Mutations in a minibinder against an N-acetyltransferase domain-containing protein

The site on this N-acetyltransferase domain-containing protein posed a problem of mixed chemistry. It comprised a strand bearing both aromatic and acidic side chains, a partly apolar helical surface, and loops containing tyrosines and polar groups. A binder had to cover the apolar surface without leaving the polar groups buried and unpaired.

Target sequence: MIKLEILNLNSDELKIFKKDMREAFQKGAESEFENLDFEILPEEDINKSLETKGAIAYKAVMNNEIVGGAIVVIDELTQHNHLDFLYVKYSIQGKGIGKFIWSEIEKKHPNTKVWETVIPYFEKRNIHFYVNLCKFSIVEFFYPSHEEENILNDMMGNGYLFRFEKVIKR

Starting minibinder sequence: DDDDVFQLRIVILYPSGNEEIFDLFFLSPDRDEIFRFLRNDLAEDGLDLFTGFVDVTLYRNGVPIHSERVFQDNGEPVRVRLPFN

Predicted structure:
Amino acid sequence: MIKLEILNLNSDELKIFKKDMREAFQKGAESEFENLDFEILPEEDINKSLETKGAIAYKAVMNNEIVGGAIVVIDELTQHNHLDFLYVKYSIQGKGIGKFIWSEIEKKHPNTKVWETVIPYFEKRNIHFYVNLCKFSIVEFFYPSHEEENILNDMMGNGYLFRFEKVIKR
Amino acid sequence: DDDDVFQLRIVILYPSGNEEIFDLFFLSPDRDEIFRFLRNDLAEDGLDLFTGFVDVTLYRNGVPIHSERVFQDNGEPVRVRLPFN
């Protein structure tokens, strides 16, 4: 049985949460690109997300072990909420854990009017997850004004990005 | 139809004459999507406003059902509405 719980940021669990998230993103990118020599998700980016006003970190726990998680940012005034990161521990992917995490997050935030997330193009295998399983809509595509010689820099936030939205019916 | 496979193809026509092609494959989500374009470089620099063309084509089971060329000017989002029927 899997439970979704708030991660206590003052606990020893934060270190393993960040490590597993970084590994999941890194391994995902390595399946697309050979010879990566840099971090896809630096710890600094996770820290910035956690420090954002309204940020909540969730851990998914199975058999007393963290098997995945997410960071969301809740805007209490607008209820236009953001999914910053969602991961499933690399060793146990393919068991529907990601869908469970997202479904539980929606249940925990029933006042949400709109969910938003931004996905780099190089993670396009996640389109099935967000669009087909989680029912997000593709709403925006970002691209640079000049073609870039280093495609990985473009993928890291200055390049080719999709913005997805899920509008919640009242 | 629930079995339909959609392909969104985006082609960016750079001033160099080069093209960049991006393909997404997905199943039919909810209708009435709004799709916009925004250039990231404009947000960082503000001084190098760029104009160009982007071709957007939606395929249903390999058949083009909508095709549109949009003009990107001054980095403002350009509204593109893709019908799924």

All structures, and all gains, losses and neutral effects described here, were computed rather than measured. Each round was compared with the baseline, the best design up to that point. The binder had 85 residues, and every residue numbered above 100 belongs to the target.

Round 1. The mutations I12L/F50H replaced binder Ile12, which lay in the first strand against target Tyr143, and the loop residue Phe50, which rested on Ser145. The variant was predicted to be a far worse binder than the baseline and was dropped. It could not be placed reliably on the target, so no contacts were available to explain the loss or assign it to either mutation.

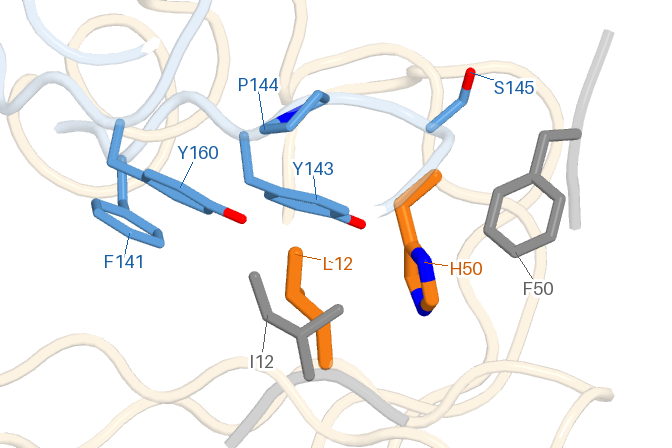
I12L/F50H is laid onto the earlier design's pose near target Tyr143, Ser145 and Tyr160, with old side chains gray, new ones orange and target residues blue. Dashes in these pictures mark polar contacts in a single prediction; the text follows the consensus of the predictions, so the two can differ.

Round 2. R36L/F37I altered the binder's third strand. Arg36 had formed backbone hydrogen bonds with target Val139 and Phe141 and a salt bridge with Glu140, while lying near the like-charged Arg163; Phe37 had touched Phe141 and Tyr143. The variant gained predicted affinity and became the baseline. Both new residues contacted Glu140, and the backbone pairing passed to Ile37. Binder Asn40 and Asp41 gained hydrogen bonds, whereas Phe35 lost several contacts. A shifted strand register and relief of charge repulsion may together have outweighed the lost salt bridge.

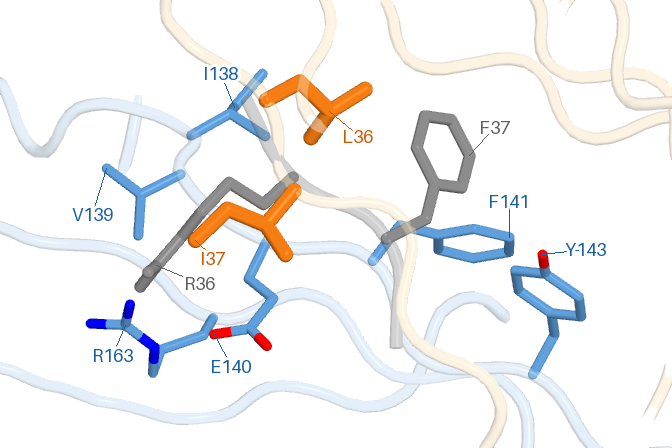
R36L/F37I is shown with target Val139, Glu140, Phe141, Tyr143 and Arg163.

Round 3. D41F replaced a binder loop aspartate whose backbone paired with that of target Tyr143. Modelled binding surpassed that of the baseline, and the mutation was carried forward. Phe41 kept the pairing and added packing against Phe142, Tyr143, Gly159 and Leu161. Elsewhere, binder Tyr14 gained a hydrogen bond to the Pro144 backbone and Glu20 lost its hold on Tyr160. The benefit of this single mutation probably came from covering an aromatic and aliphatic patch poorly suited to a carboxylate.

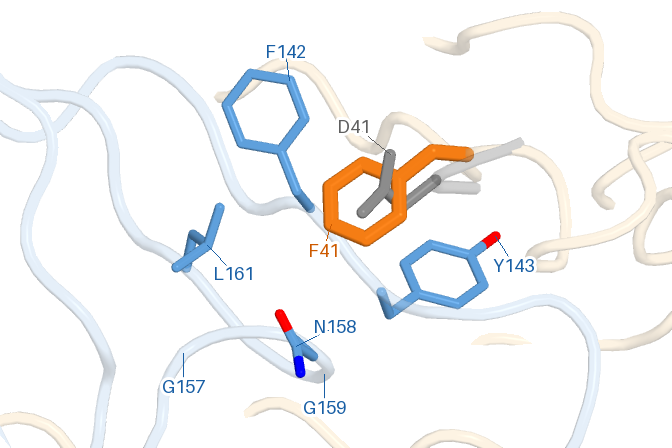
D41F is shown with target Phe142, Tyr143, Gly159 and Leu161.

Round 4. I12L/L27F changed binder Ile12, still against target Tyr143, and second-strand Leu27, which touched Asn132 and hydrogen-bonded to it through its backbone. The pair was computed to be a probably neutral change and was not retained. Leu12 additionally reached Tyr160 and Phe27 reached His128, but Tyr14 lost its bond to Pro144. The apparent tolerance of Leu12 here suggested that F50H, or its combination with I12L, had caused the loss in round 1, although the baselines differed.

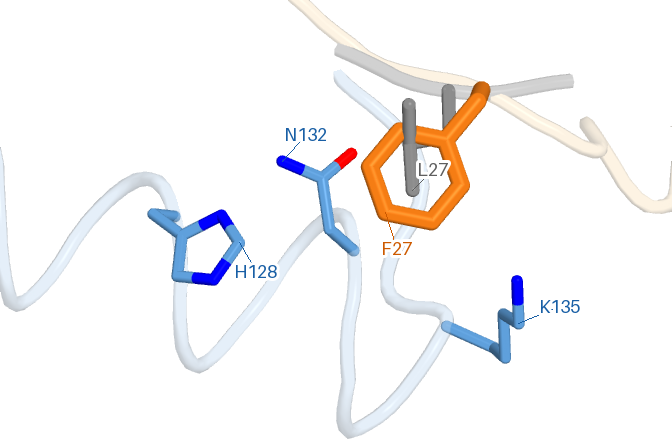
L27F is shown with target His128, Asn132 and Lys135.

Round 5. The binder was changed by F41W/V54Y. Phe41 had covered the patch around target Phe142, while Val54, in the fourth strand, had only grazed Tyr143. A large impairment of binding was predicted, and the baseline stood. Trp41 hydrogen-bonded to the backbone of Asn158 and Gly159, and Tyr54 to Tyr143. However, the Leu161 contact disappeared, as did hydrogen bonds from binder Tyr14, Asn40 and Asp48 to the stretch from Tyr143 to Ser145. One or both larger rings may have displaced neighbouring binder segments.

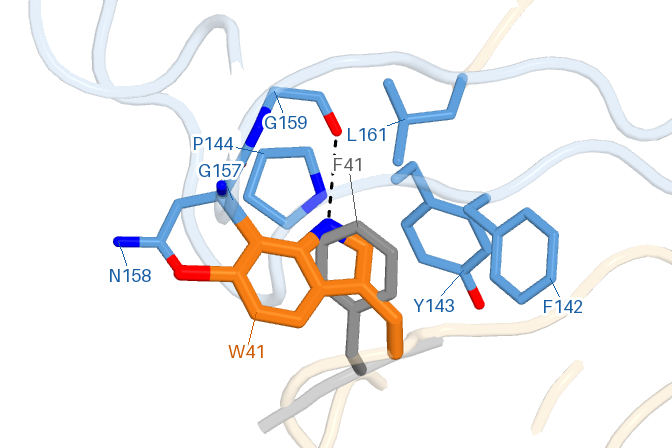
F41W is shown with target Phe142, Tyr143, Asn158, Gly159 and Leu161.

Round 6. I21W/N40M replaced second-strand Ile21, at the fringe of target Tyr121, and the loop residue Asn40, which hydrogen-bonded to Ser145 and the backbone of Tyr143 and Pro144. The variant was predicted to be about as good a binder as the baseline, which was kept. Trp21 remained peripheral, and Met40 lay against Tyr143 and Ser145 without those hydrogen bonds. They were perhaps worth little overall because water could satisfy the same groups.

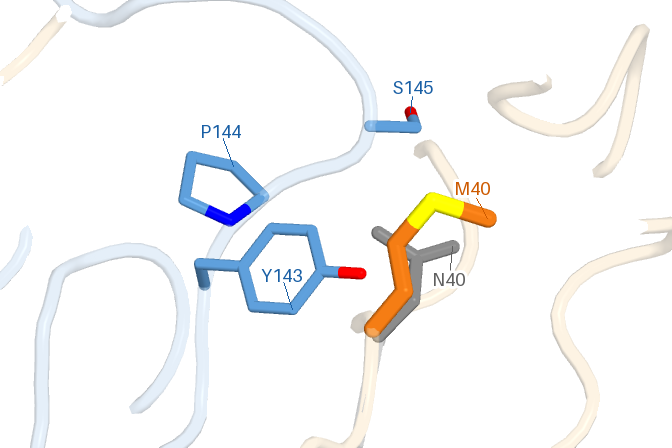
N40M is shown with target Tyr143, Pro144 and Ser145.

Round 7. N18Y/F50L changed second-strand Asn18, a hydrogen-bond partner of target Glu147, and binder Phe50, which now touched both Tyr143 and Ser145. The variant lost predicted affinity and was set aside. Tyr18 touched Glu147 without a hydrogen bond, Leu50 reached only Ser145, and binder Asn40 and Asp48 each lost a hydrogen bond. Together with round 1, this was consistent with a preference for phenylalanine at position 50, although neither round isolated it.

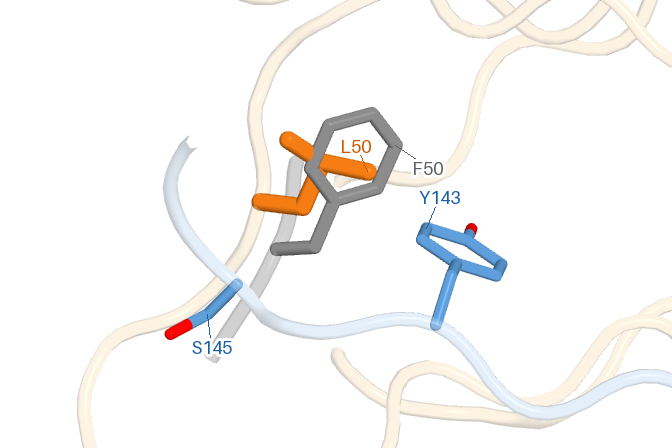
F50L is shown with target Tyr143 and Ser145.

Round 8. D48N/L49S altered adjacent binder loop residues. Asp48 had contacted target His146 and bonded through its backbone to Ser145, which Leu49 only brushed. Computed binding resembled that of the baseline, and neither mutation was kept. Both new residues made only marginal contact with Ser145, and binder Gln72 no longer lay against Tyr143. This edge of the interface therefore seemed to contribute little.

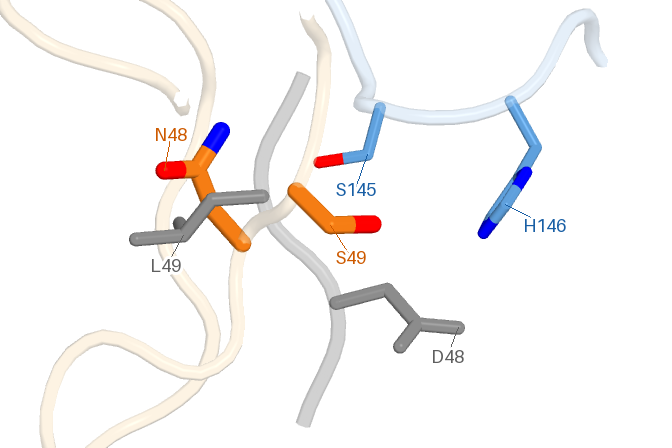
D48N/L49S is shown with target Ser145 and His146.

Round 9. F35E/L42P replaced third-strand Phe35, by then only lightly touching target Ile138 and Val139, and the loop residue Leu42, which had no consistent target contact. The prediction marked the variant as probably a better binder, and it became the baseline. Glu35 stayed peripheral, whereas Pro42 settled against Tyr143 and Tyr160. Binder Arg39 gained a salt bridge with Glu148, Phe41 reached Phe141, and Ile12 exchanged Tyr143 for Tyr160, while Leu8 and Ile10 each lost a contact. Proline may have stiffened the loop while presenting its ring to the tyrosines, but its effect was not separated from that of F35E.

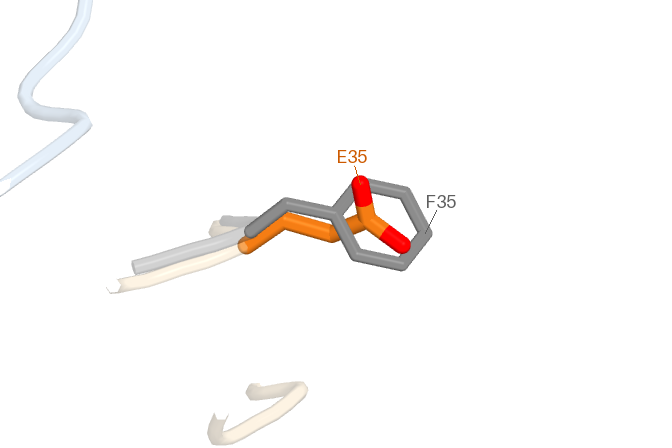
F35E is shown, with no target residue near enough to be drawn.

Round 10. The binder was changed by L8H/I10A in its first strand, where Leu8 had no lasting target contact and Ile10 lay against target Phe141. Predicted binding was severely impaired, and the variant was dropped. No dependable bound structure was obtained, so the cause remained uncertain. Shortening Ile10 might have uncovered Phe141, and either mutation might have weakened the binder's own hydrophobic packing.

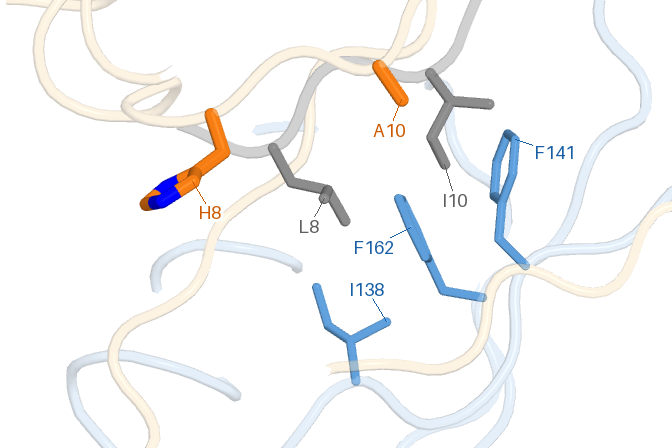
L8H/I10A is shown with target Ile138, Phe141 and Phe162.

Round 11. E20D/F22M altered the binder's second strand. Glu20 had skimmed target Tyr160, and Phe22 had sat among Tyr121, Phe141 and Tyr160. The variant was expected to bind about as well as the baseline and was not adopted. Asp20 made no persistent contact, but Met22 retained all three aromatic partners, suggesting that a long, flexible apolar side chain could stand in for the ring.

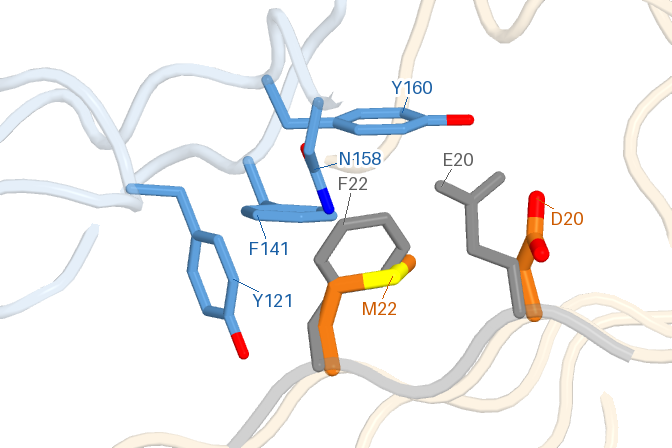
E20D/F22M is shown with target Tyr121, Phe141, Asn158 and Tyr160.

Round 12. D23V/P42L replaced second-strand Asp23, whose backbone hydrogen-bonded to target Tyr121, and binder Pro42, which rested on Tyr143 and Tyr160. The variant suffered a large loss of predicted affinity, leaving the baseline unchanged. Its position on the target was too uncertain for contacts to be read. Removal of the proline was a plausible cause in light of round 9, although a role for the Asp23 side chain could not be excluded.

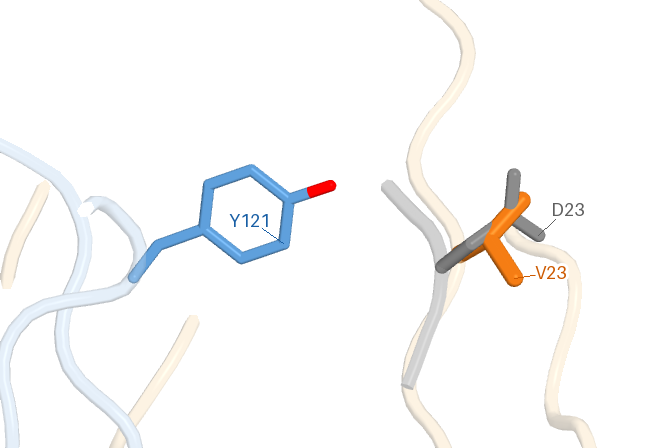
D23V is laid onto the earlier design's pose beside target Tyr121.

Round 13. L24V/R31T changed second-strand Leu24, which contacted target Ile127, Ile138 and Phe162, and the loop residue Arg31, which scarcely reached Ser137 and Val167. Modelled binding exceeded that of the baseline, and both mutations were carried forward. Val24 touched Tyr121, Ile127 and Phe162, while Thr31 remained marginal. Binder Phe26 gained contact with Ile127 and Leu27 with His128, and the Ser28 backbone bonded to Asn132. The smaller valine may have let this strand approach the target helix, although R31T could also have contributed.

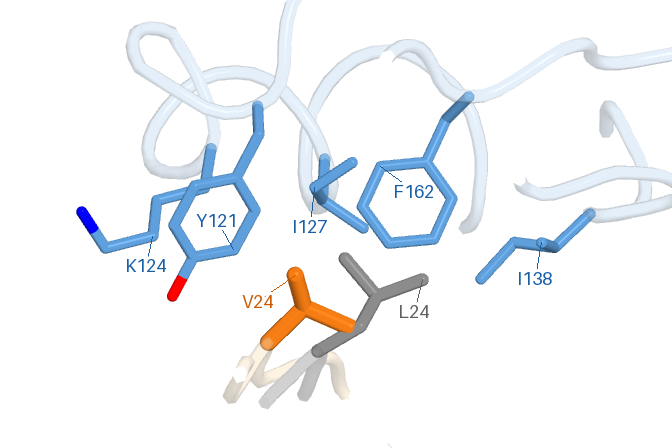
L24V is shown with target Tyr121, Ile127, Ile138 and Phe162.

Round 14. S28D/N74G affected two binder loop residues: Ser28, with its backbone bond to target Asn132, and Asn74, which had no regular partner on the target. The change was computed to be probably neutral and was not retained. Asp28 preserved the bond and Gly74 remained unengaged, as would be expected if neither side chain mattered much to the interface.

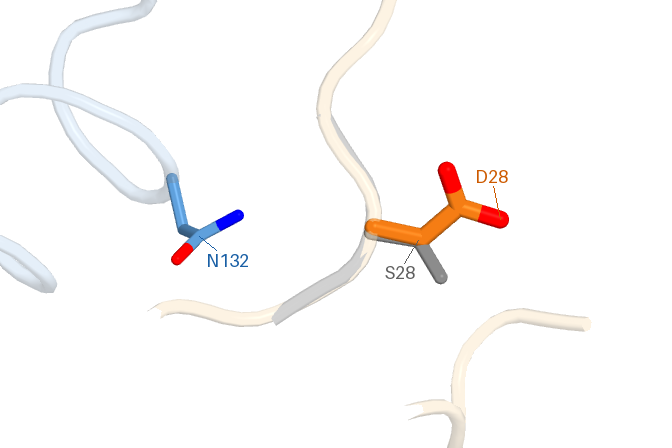
S28D is shown with target Asn132.

Round 15. The binder was changed by F22L/F41E. Both phenylalanines had contacted target Phe141 and Tyr160, and Phe22 had also touched Tyr121. Impaired binding was predicted, and the baseline was kept. Leu22 retained all three partners. Glu41 lay against Phe142 and made backbone hydrogen bonds with Tyr143 and Ser145, but left Phe141 and Tyr160, while binder Val24 and Phe26 lost contact with Ile127. A carboxylate beside this aromatic surface was the likelier cause, in agreement with round 3, though F22L was not tested alone.

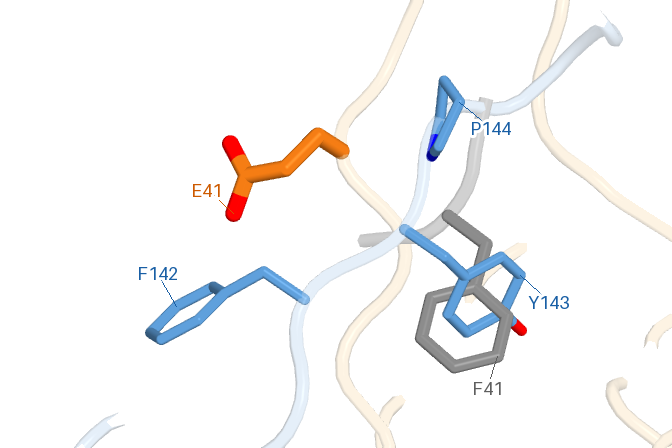
F41E is shown with target Phe142, Tyr143 and Pro144, with the old binder laid onto the new pose.

The best design overall was that of round 13. It carried L24V/R31T/F35E/R36L/F37I/D41F/L42P and was predicted to bind far better than the starting design, through a confidently modelled interface.

Final sequence: DDDDVFQLRIVILYPSGNEEIFDVFFLSPDTDEIELILRNFPAEDGLDLFTGFVDVTLYRNGVPIHSERVFQDNGEPVRVRLPFN

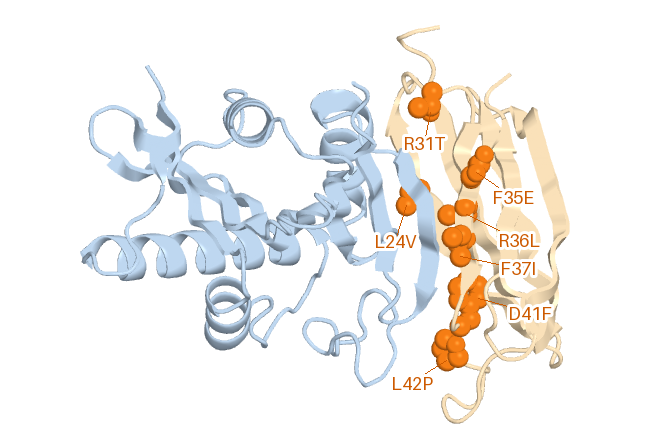
The whole final complex is shown with the target pale blue, the binder pale orange and the side chains that differ from the start as orange spheres.

For this target, the predictions favored a binder strand paired with the backbone of Val139, Phe141 and Tyr143. Binder Ile37 and Arg39 supplied that pairing next to an uncharged Leu36, and Arg39 also offered a positive charge to target Glu140 and Glu148. The target's aromatic residues Tyr121, Phe141, Tyr143 and Tyr160 were best met by apolar binder side chains: phenylalanine at 41, proline at 42, isoleucine at 10, isoleucine or leucine at 12, and phenylalanine or methionine at 22. Toward the target helix, the favored arrangement had a compact Val24, apolar Phe26 and Leu27, and backbone hydrogen bonds to Asn132. Among these preferences, only phenylalanine over aspartate at 41 rested on a single mutation.

The predictions argued against an acidic residue at binder position 41. With less certainty about the individual mutations, they also disfavored enlarging 41 and 54 together, reducing apolar bulk at 8 and 10, and replacing Pro42 or Phe50. Extra contacts or hydrogen bonds did not by themselves ensure better predicted binding, particularly when existing ones were lost in exchange.